# Exploring a minibinder interface, mutation by mutation

The target is nucleoside 2-deoxyribosyltransferase.

Target sequence: MDKKLIYIAHPFGGDDVNVKACEDLVRKLTTNCNNSYVFISPVLNFGHMYVDVDYIDGVNVCLDLLNACDGLLLANAWQTSRGCMAEYAFARAKGITIFSLKDFNL

Starting minibinder sequence: MNLSEEEKKVLEKIGKAFLKKLKKLFKNVEKALAEISDFELREEIFMSAYVLYFAAMMAYAGVTPELKKEYLKLDDEIEAIGKKFFQ

Predicted complex (target, then binder):
Amino acid sequence: MDKKLIYIAHPFGGDDVNVKACEDLVRKLTTNCNNSYVFISPVLNFGHMYVDVDYIDGVNVCLDLLNACDGLLLANAWQTSRGCMAEYAFARAKGITIFSLKDFNL
Amino acid sequence: MNLSEEEKKVLEKIGKAFLKKLKKLFKNVEKALAEISDFELREEIFMSAYVLYFAAMMAYAGVTPELKKEYLKLDDEIEAIGKKFFQ
């Protein structure tokens, strides 16, 4: 498979509004960009465990997923989210390509 | 890997030294963000400092429970700065 796996860094904080926003973003990205990309969201995959997990342990699980991805996509207001900041810092250190919404015409 | 007690002592000393400098850095970052209105410049200043914090936190926060508490307290303060300036 030649498609790139793109990790979505989206604010969450245990907030259902953020989950809904992330779902809408994944739907839009998948509809518009699926020829070359597959999008995955730690919010949608791990968010149900947010209140039960130590913060550093949760970050490490998300970073393990990000390390398996070909790129990191930064959603709106990512700078307000400690999780998104950590994912950005990790991607910079590992040389993982960082995308913006603009790169996907959003 | 397993760390000897001597190795933990050395790493804790280094981790505390980084933490002291990082606390001062973020006080200056917050002041700078209050003086600058350009979003891209704010982001560049804030995230370049965060990258340094993140590297130290990942390397040293796990050495002792007390050091973890101190690093995570700074993490809370950093997130508050991000929320203040980057809505």

Every structure here, and every gain or loss in binding, is a computational estimate rather than a measurement.

## Helix 2 and the surface around target Met85

What do F39E, M47A and F86M together do to binding? Predicted binding is greatly reduced, so the starting design remains the current lead. In that design, binder Met47 on helix 2 packs against target Trp78, Met85 and Tyr88. Binder Phe86 on helix 3 rests on target Gln79, which binder Phe39 only grazes. The new design has no reliable bound model. Alanine may leave a hydrophobic gap at position 47, but the mutations cannot be judged separately.

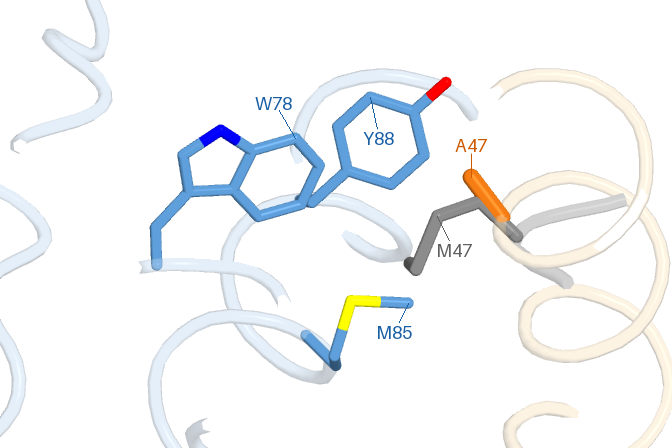
M47A beside target Trp78, Met85 and Tyr88, with the old side chain in gray, the new one in orange and target residues in blue. In every panel, a dashed line is a polar contact in that particular model; some don't hold up in repeat predictions, and the text doesn't count them.

Suppose you are deciding whether to order the Y50F design: should it bind better or worse than the current lead? Worse; predicted binding drops. Binder Tyr50, on helix 2, lies against target Met85, Ala86 and Ala89. Phenylalanine keeps the ring and loses only the hydroxyl, yet the complex can no longer be modelled with confidence. The tyrosine's nonpolar contacts do not explain why.

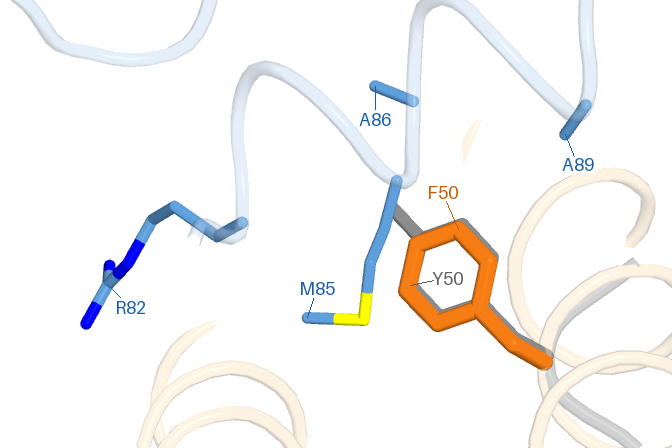
Y50F with target Arg82, Met85, Ala86 and Ala89.

Would E43A, Y50G and K83H together count as affinity maturation? No, they severely erode predicted affinity. Binder Glu43 packs on target Trp78 and Gln79 and hydrogen-bonds to the latter, while binder Lys83 leans on target Thr80. Alanine cannot make that side-chain bond, and glycine both removes the binder's Tyr50 ring and tends to destabilise helices. Any of these changes could contribute, and no dependable binding position emerges.

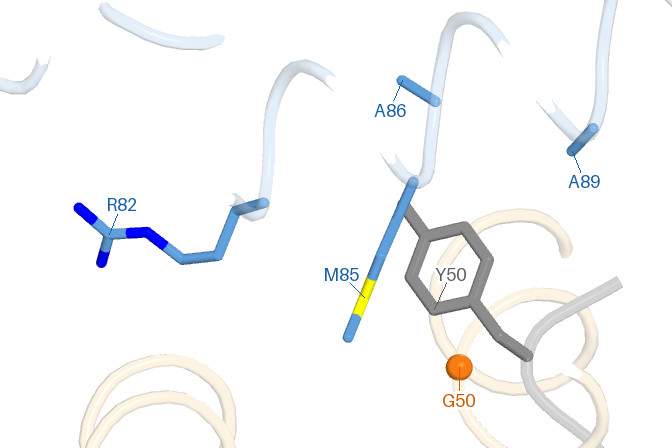
Y50G near target Arg82, Met85, Ala86 and Ala89.

## Helix 3 and its neighbours along target Tyr55 and Arg82

Is L72M positive, negative or null for affinity? Positive, the prediction says, and this design becomes the current lead. Binder Leu72, on helix 3, packs against target Tyr55 and Ile56, and methionine keeps the same partners. Its longer, unbranched side chain may settle more comfortably against them, although the contacts alone do not show the reason.

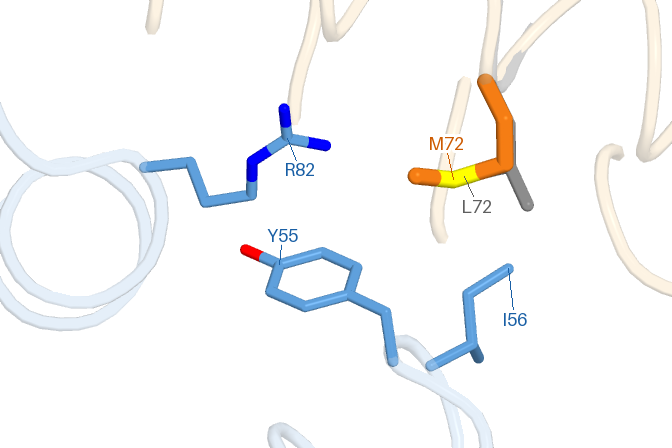
L72M with target Tyr55, Ile56 and Arg82.

With Met72 now in the binder, how should Y50F rank against the current lead? Far below it in predicted binding. The tyrosine still covers target Met85, Ala86 and Ala89, whereas the phenylalanine design again cannot be placed reliably. Carrying L72M does not make this mutation tolerable.

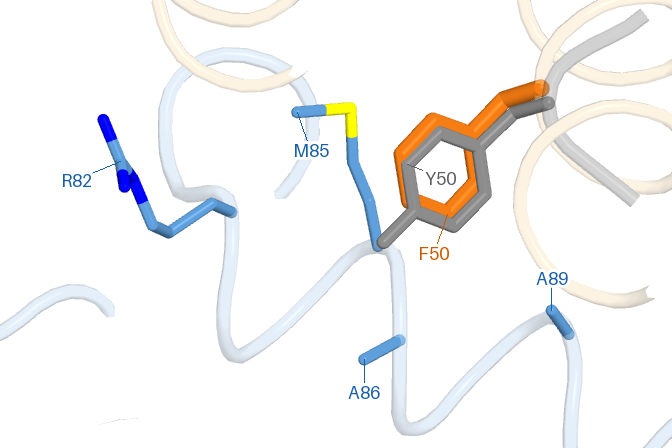
Y50F alongside target Arg82, Met85, Ala86 and Ala89.

What is the consequence of D75S for binding? Computed binding is reduced. Binder Asp75, on helix 3, forms a salt bridge with target Arg82, but the short, neutral serine hardly reaches that arginine. Binder Glu79 loses its own salt bridge to the same residue. In this setting, the aspartate seems to help hold a network of charges together.

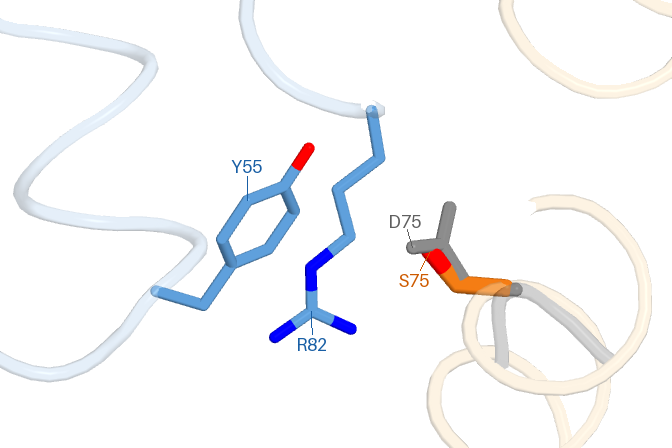
D75S with target Tyr55 and Arg82.

Would an E79R design be expected to bind better or worse than the current lead? Much worse; predicted binding drops steeply. Binder Glu79, on helix 3, packs on target Arg82 and Met85, and engages the arginine through a salt bridge and a hydrogen bond to its backbone. The mutant yields no trustworthy complex. Replacing an attraction with two facing positive charges is a likely cause.

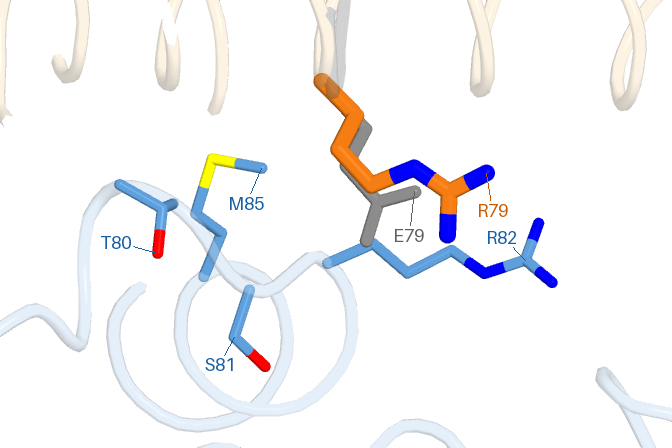
E79R among target Thr80, Ser81, Arg82 and Met85.

## The rim and the region near target Asn60

Does combining F46W, M57P and Q87M mature affinity? No, modelled affinity falls sharply. On helix 2, binder Phe46 contacts target Met85 and binder Met57 contacts target Ile56. Binder Gln87, in the terminal loop, just brushes target Thr80. Proline could break the helix and tryptophan could crowd its site, but with simultaneous mutations and no convincing bound structure, both remain guesses.

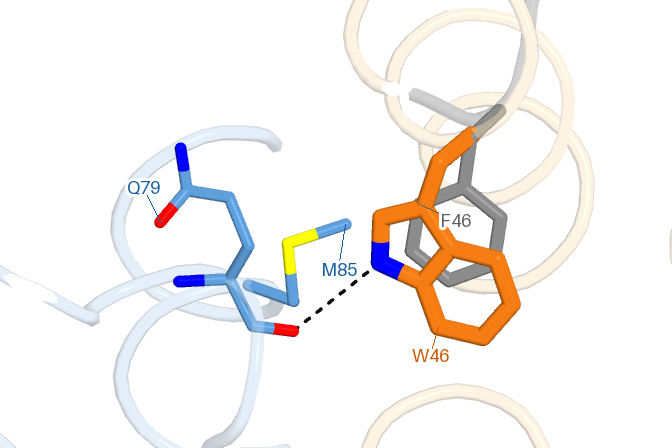
F46W near target Gln79 and Met85.

How would you rate M58F for affinity: positive, negative or null? Negative, by the computed estimate. Binder Met58, on helix 2, makes only glancing contact with target Asn60 and Leu63, and phenylalanine does no more. A rigid hydrophobic ring apparently gains nothing beside the polar asparagine, though the similar contacts leave the decline unexplained.

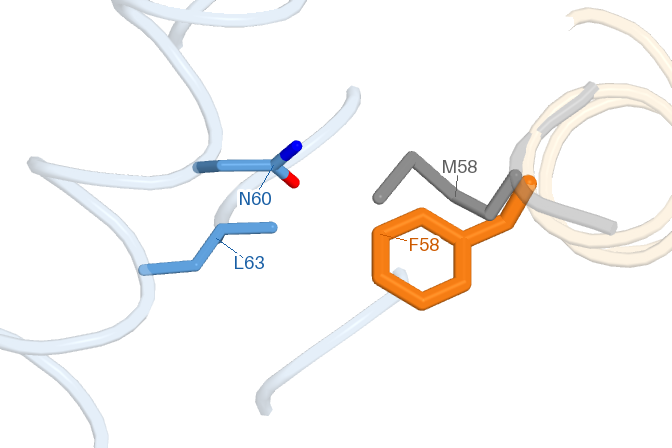
M58F with target Asn60 and Leu63.

Where does a design with M47A, K68R and M72E rank against the current lead? Its predicted binding ranks far lower. Binder Lys68, on helix 3, forms a salt bridge with target Asp54 and packs on target Ile56, and arginine at least preserves the charge. The other mutations remove methionines that cover target Trp78, Met85 and Tyr88 from binder position 47, and target Tyr55 and Ile56 from position 72. Lost hydrophobic packing is plausible, but the bound arrangement is too uncertain to inspect and no mutation is isolated.

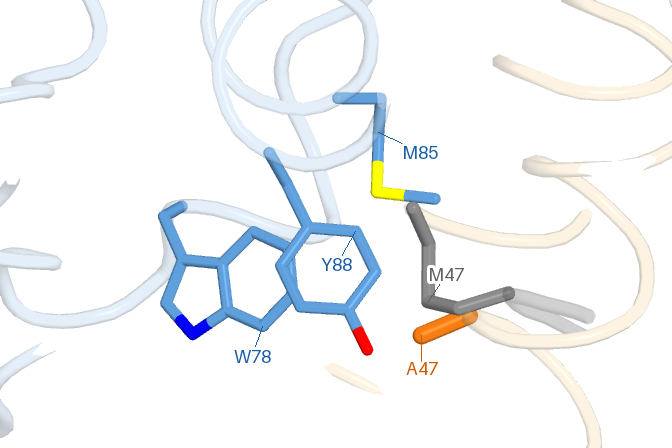
M47A facing target Trp78, Met85 and Tyr88.

What does M58Q mean for binding? Predicted binding is enhanced, and the current lead now carries both L72M and M58Q. Where the binder's methionine only skims target Asn60 and Leu63, glutamine hydrogen-bonds to Asn60. It has a similar reach but ends in an amide that can donate and accept hydrogen bonds, which probably turns a marginal contact into a useful one.

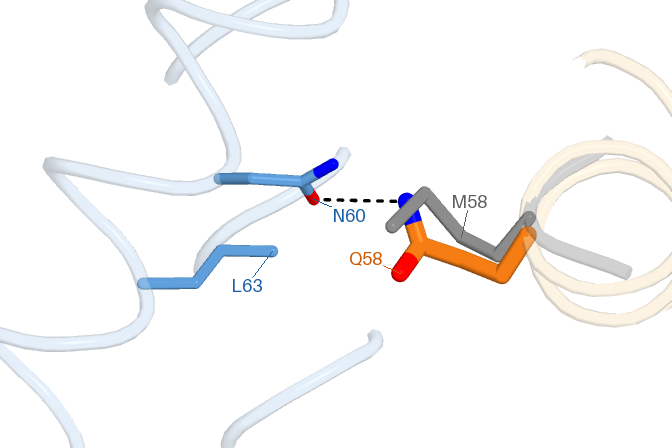
M58Q beside target Asn60 and Leu63.

## The central patch and its surroundings

With Gln58 in the binder, is D75S a better or worse design to order? Worse; binding is expected to drop. This time the serine packs on target Tyr55 and hydrogen-bonds to target Arg82. However, the aspartate's salt bridge is gone, and binder Glu79 loses contact with target Met85. On this lead, the new contacts seem insufficient to repay those losses.

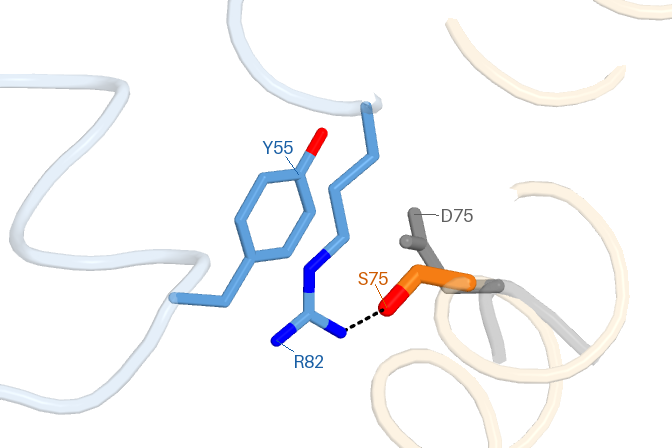
D75S shown against target Tyr55 and Arg82.

Is F46L an affinity-maturing mutation here? No, it erodes computed affinity by a wide margin. Leucine at binder position 46 still packs on target Met85, as phenylalanine does, but binder Glu79 no longer does so. The smaller side chain may alter how the helices sit around that methionine. Even so, the visible change is modest for so large a loss.

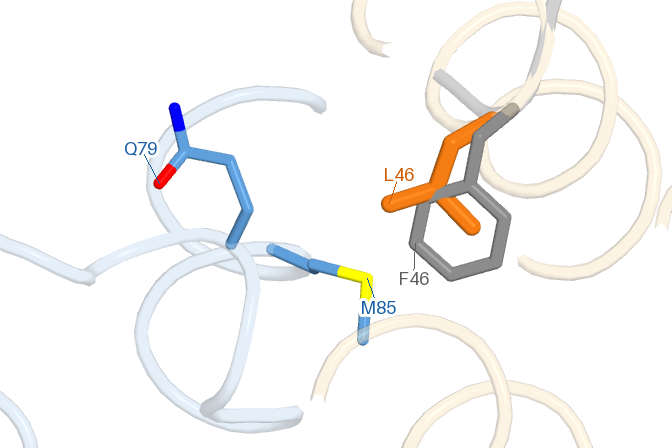
F46L with target Gln79 and Met85.

Are Y50L, D75A and E79Q together positive, negative or null for affinity? Strongly negative in the prediction. The binder gives up the aromatic ring over target Met85, Ala86 and Ala89, along with the charges at positions 75 and 79 that pair with target Arg82. No credible complex results. Both packing and electrostatics probably suffer, in proportions this design cannot reveal.

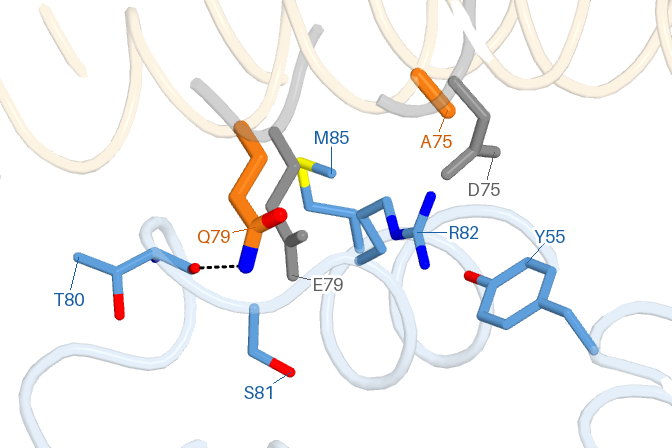
E79Q and D75A with target Tyr55, Thr80, Ser81, Arg82 and Met85.

How does Y50F rank now that the current lead has both Met72 and Gln58? Far below the lead in modelled binding. Here a bound structure is available, and binder Phe50 packs on target Met85, Ala86 and Ala89 just as tyrosine does. The contacts offer no explanation: keeping the same partners does not guarantee the same predicted affinity.

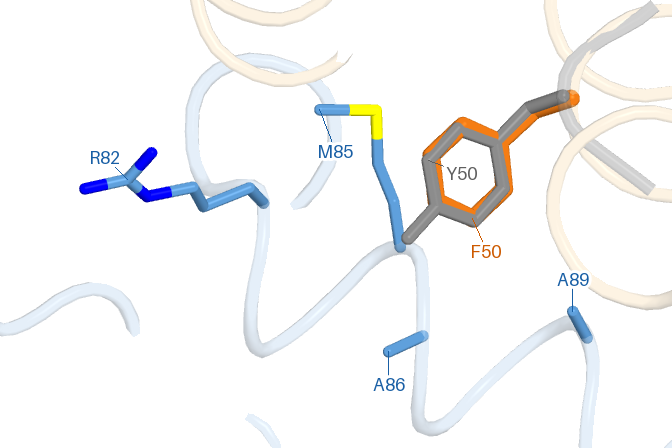
Y50F next to target Arg82, Met85, Ala86 and Ala89.

What happens to binding when M47F, F54Y and M72K are combined? It is predicted to be much reduced. Binder Phe54, on helix 2, nestles among target Leu63, Ala86, Ala89 and Phe90, a nonpolar setting that may not suit an added hydroxyl. The binder also trades its flexible methionines for a rigid ring by target Trp78, Met85 and Tyr88 and a charge by target Tyr55 and Ile56. The design has no well-defined bound position, and the cause cannot be assigned to one mutation.

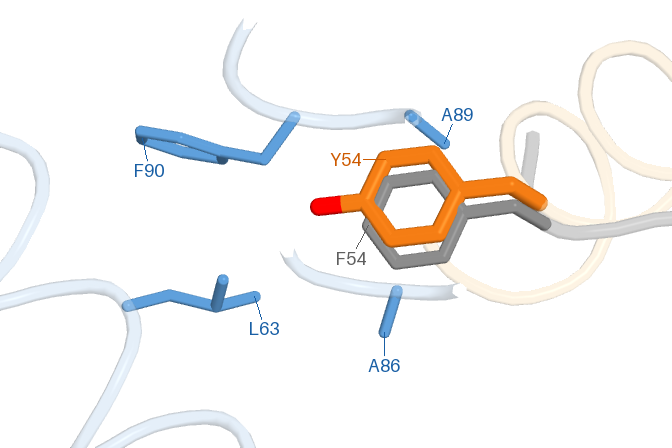
F54Y among target Leu63, Ala86, Ala89 and Phe90.

If you order the G82L design, should you expect better or worse binding than the current lead? Far worse, according to the prediction. Binder Gly82, on helix 3, makes only faint contact with target Gln79 and Thr80. With leucine there, the model finds no reliable fit. Glycine may be valuable for the room it leaves, allowing the helix to approach closely.

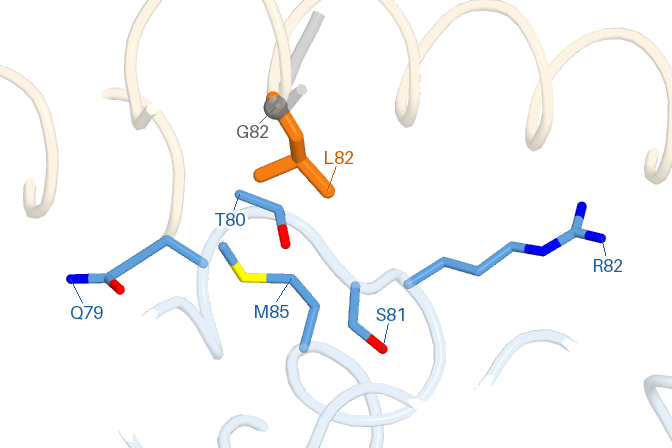
G82L near target Gln79, Thr80, Ser81, Arg82 and Met85.

Would Q58H mature the binder's affinity? No, it erodes predicted affinity. Binder Gln58 hydrogen-bonds to target Asn60, whereas histidine keeps no consistent contact with the target. Taken with the methionine and phenylalanine designs, this suggests that polarity alone is not enough: the side chain also needs the reach and flexibility to meet the asparagine.

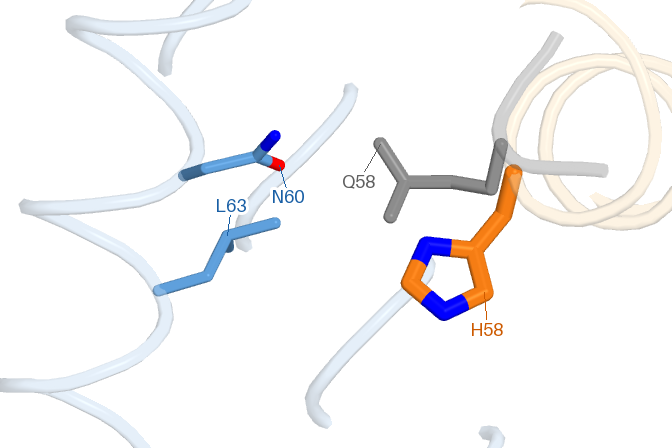
Q58H with target Asn60 and Leu63.

How do F46L, Y50F and D75S rate together: positive, negative or null? Positive for predicted affinity, so this design becomes the current lead, with all three mutations kept. Binder Leu46 only skims target Gln79 and Met85, giving up the firmer packing of phenylalanine on Met85. Binder Phe50 keeps the tyrosine's contacts with target Met85, Ala86 and Ala89. Binder Ser75 replaces the salt bridge to target Arg82 with a hydrogen bond and packs on target Tyr55.

Elsewhere, binder Lys68 gains a salt bridge to target Asp57, binder Met72 gains contact with target Asp54, and binder Glu79 leaves target Met85 and picks up Ser81. Each mutation lowers predicted binding when made alone on the same lead, so none can take the credit. Together, they may let the binder settle into a slightly different position.

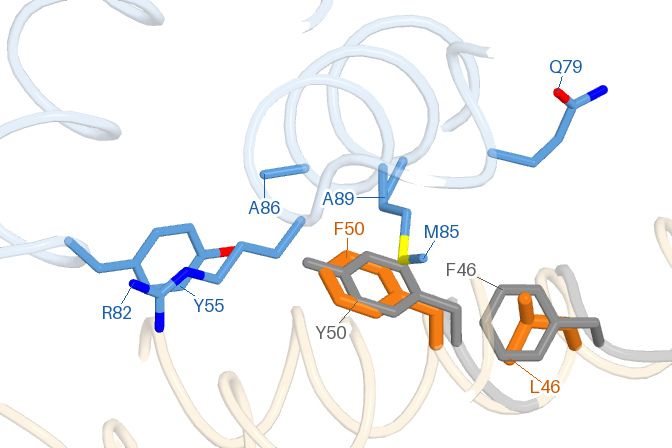
Y50F and F46L with target Tyr55, Gln79, Arg82, Met85, Ala86 and Ala89.

## The interface as a whole

The best design overall carries F46L, Y50F, M58Q, L72M and D75S. It is predicted to bind far better than the starting design, and its interface is modelled with confidence.

Final sequence: MNLSEEEKKVLEKIGKAFLKKLKKLFKNVEKALAEISDFELREEILMSAFVLYFAAMQAYAGVTPELKKEYMKLSDEIEAIGKKFFQ

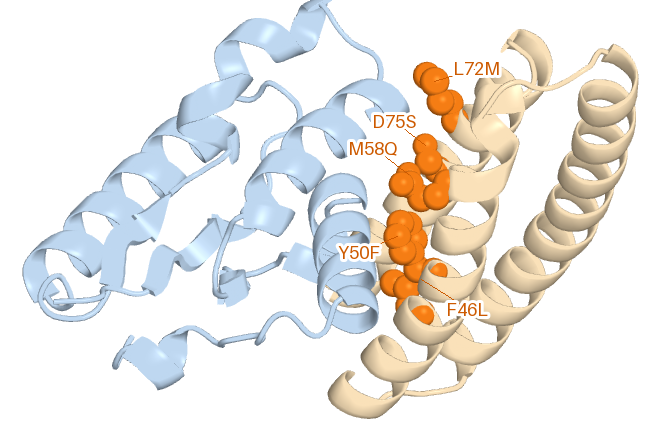
The whole final complex, with the target in pale blue, the binder in pale orange and side chains that differ from the start as orange spheres.

The predictions favor a hydrophobic face on binder helix 2, with Met47, an aromatic ring at 50, Val51 and Phe54 covering target Leu63, Trp78, Met85, Ala86, Tyr88, Ala89 and Phe90. Binder Met57 and Ile78 extend the packing to target Ile56 and Met85, respectively. Methionine is preferred to leucine at binder position 72, beside target Ile56, and glutamine is the best residue tried at 58, opposite target Asn60.

Around this core, the models favor complementary polar groups. Binder Asp76 and Glu79 pair with target Arg82, binder Lys68 with target Asp54 and Asp57, and binder Glu43 with target Gln79, while binder Lys83 and Phe86 rest on target Thr80 and Gln79. The acid at 79 has the most direct support, since the other residues are never mutated alone.

The predictions argue against a positive charge at binder position 79, a bulky replacement for binder Gly82, and phenylalanine or histidine at 58. At binder positions 46, 50 and 75, they favor leucine, phenylalanine and serine as a set, and warn against introducing any one of them by itself.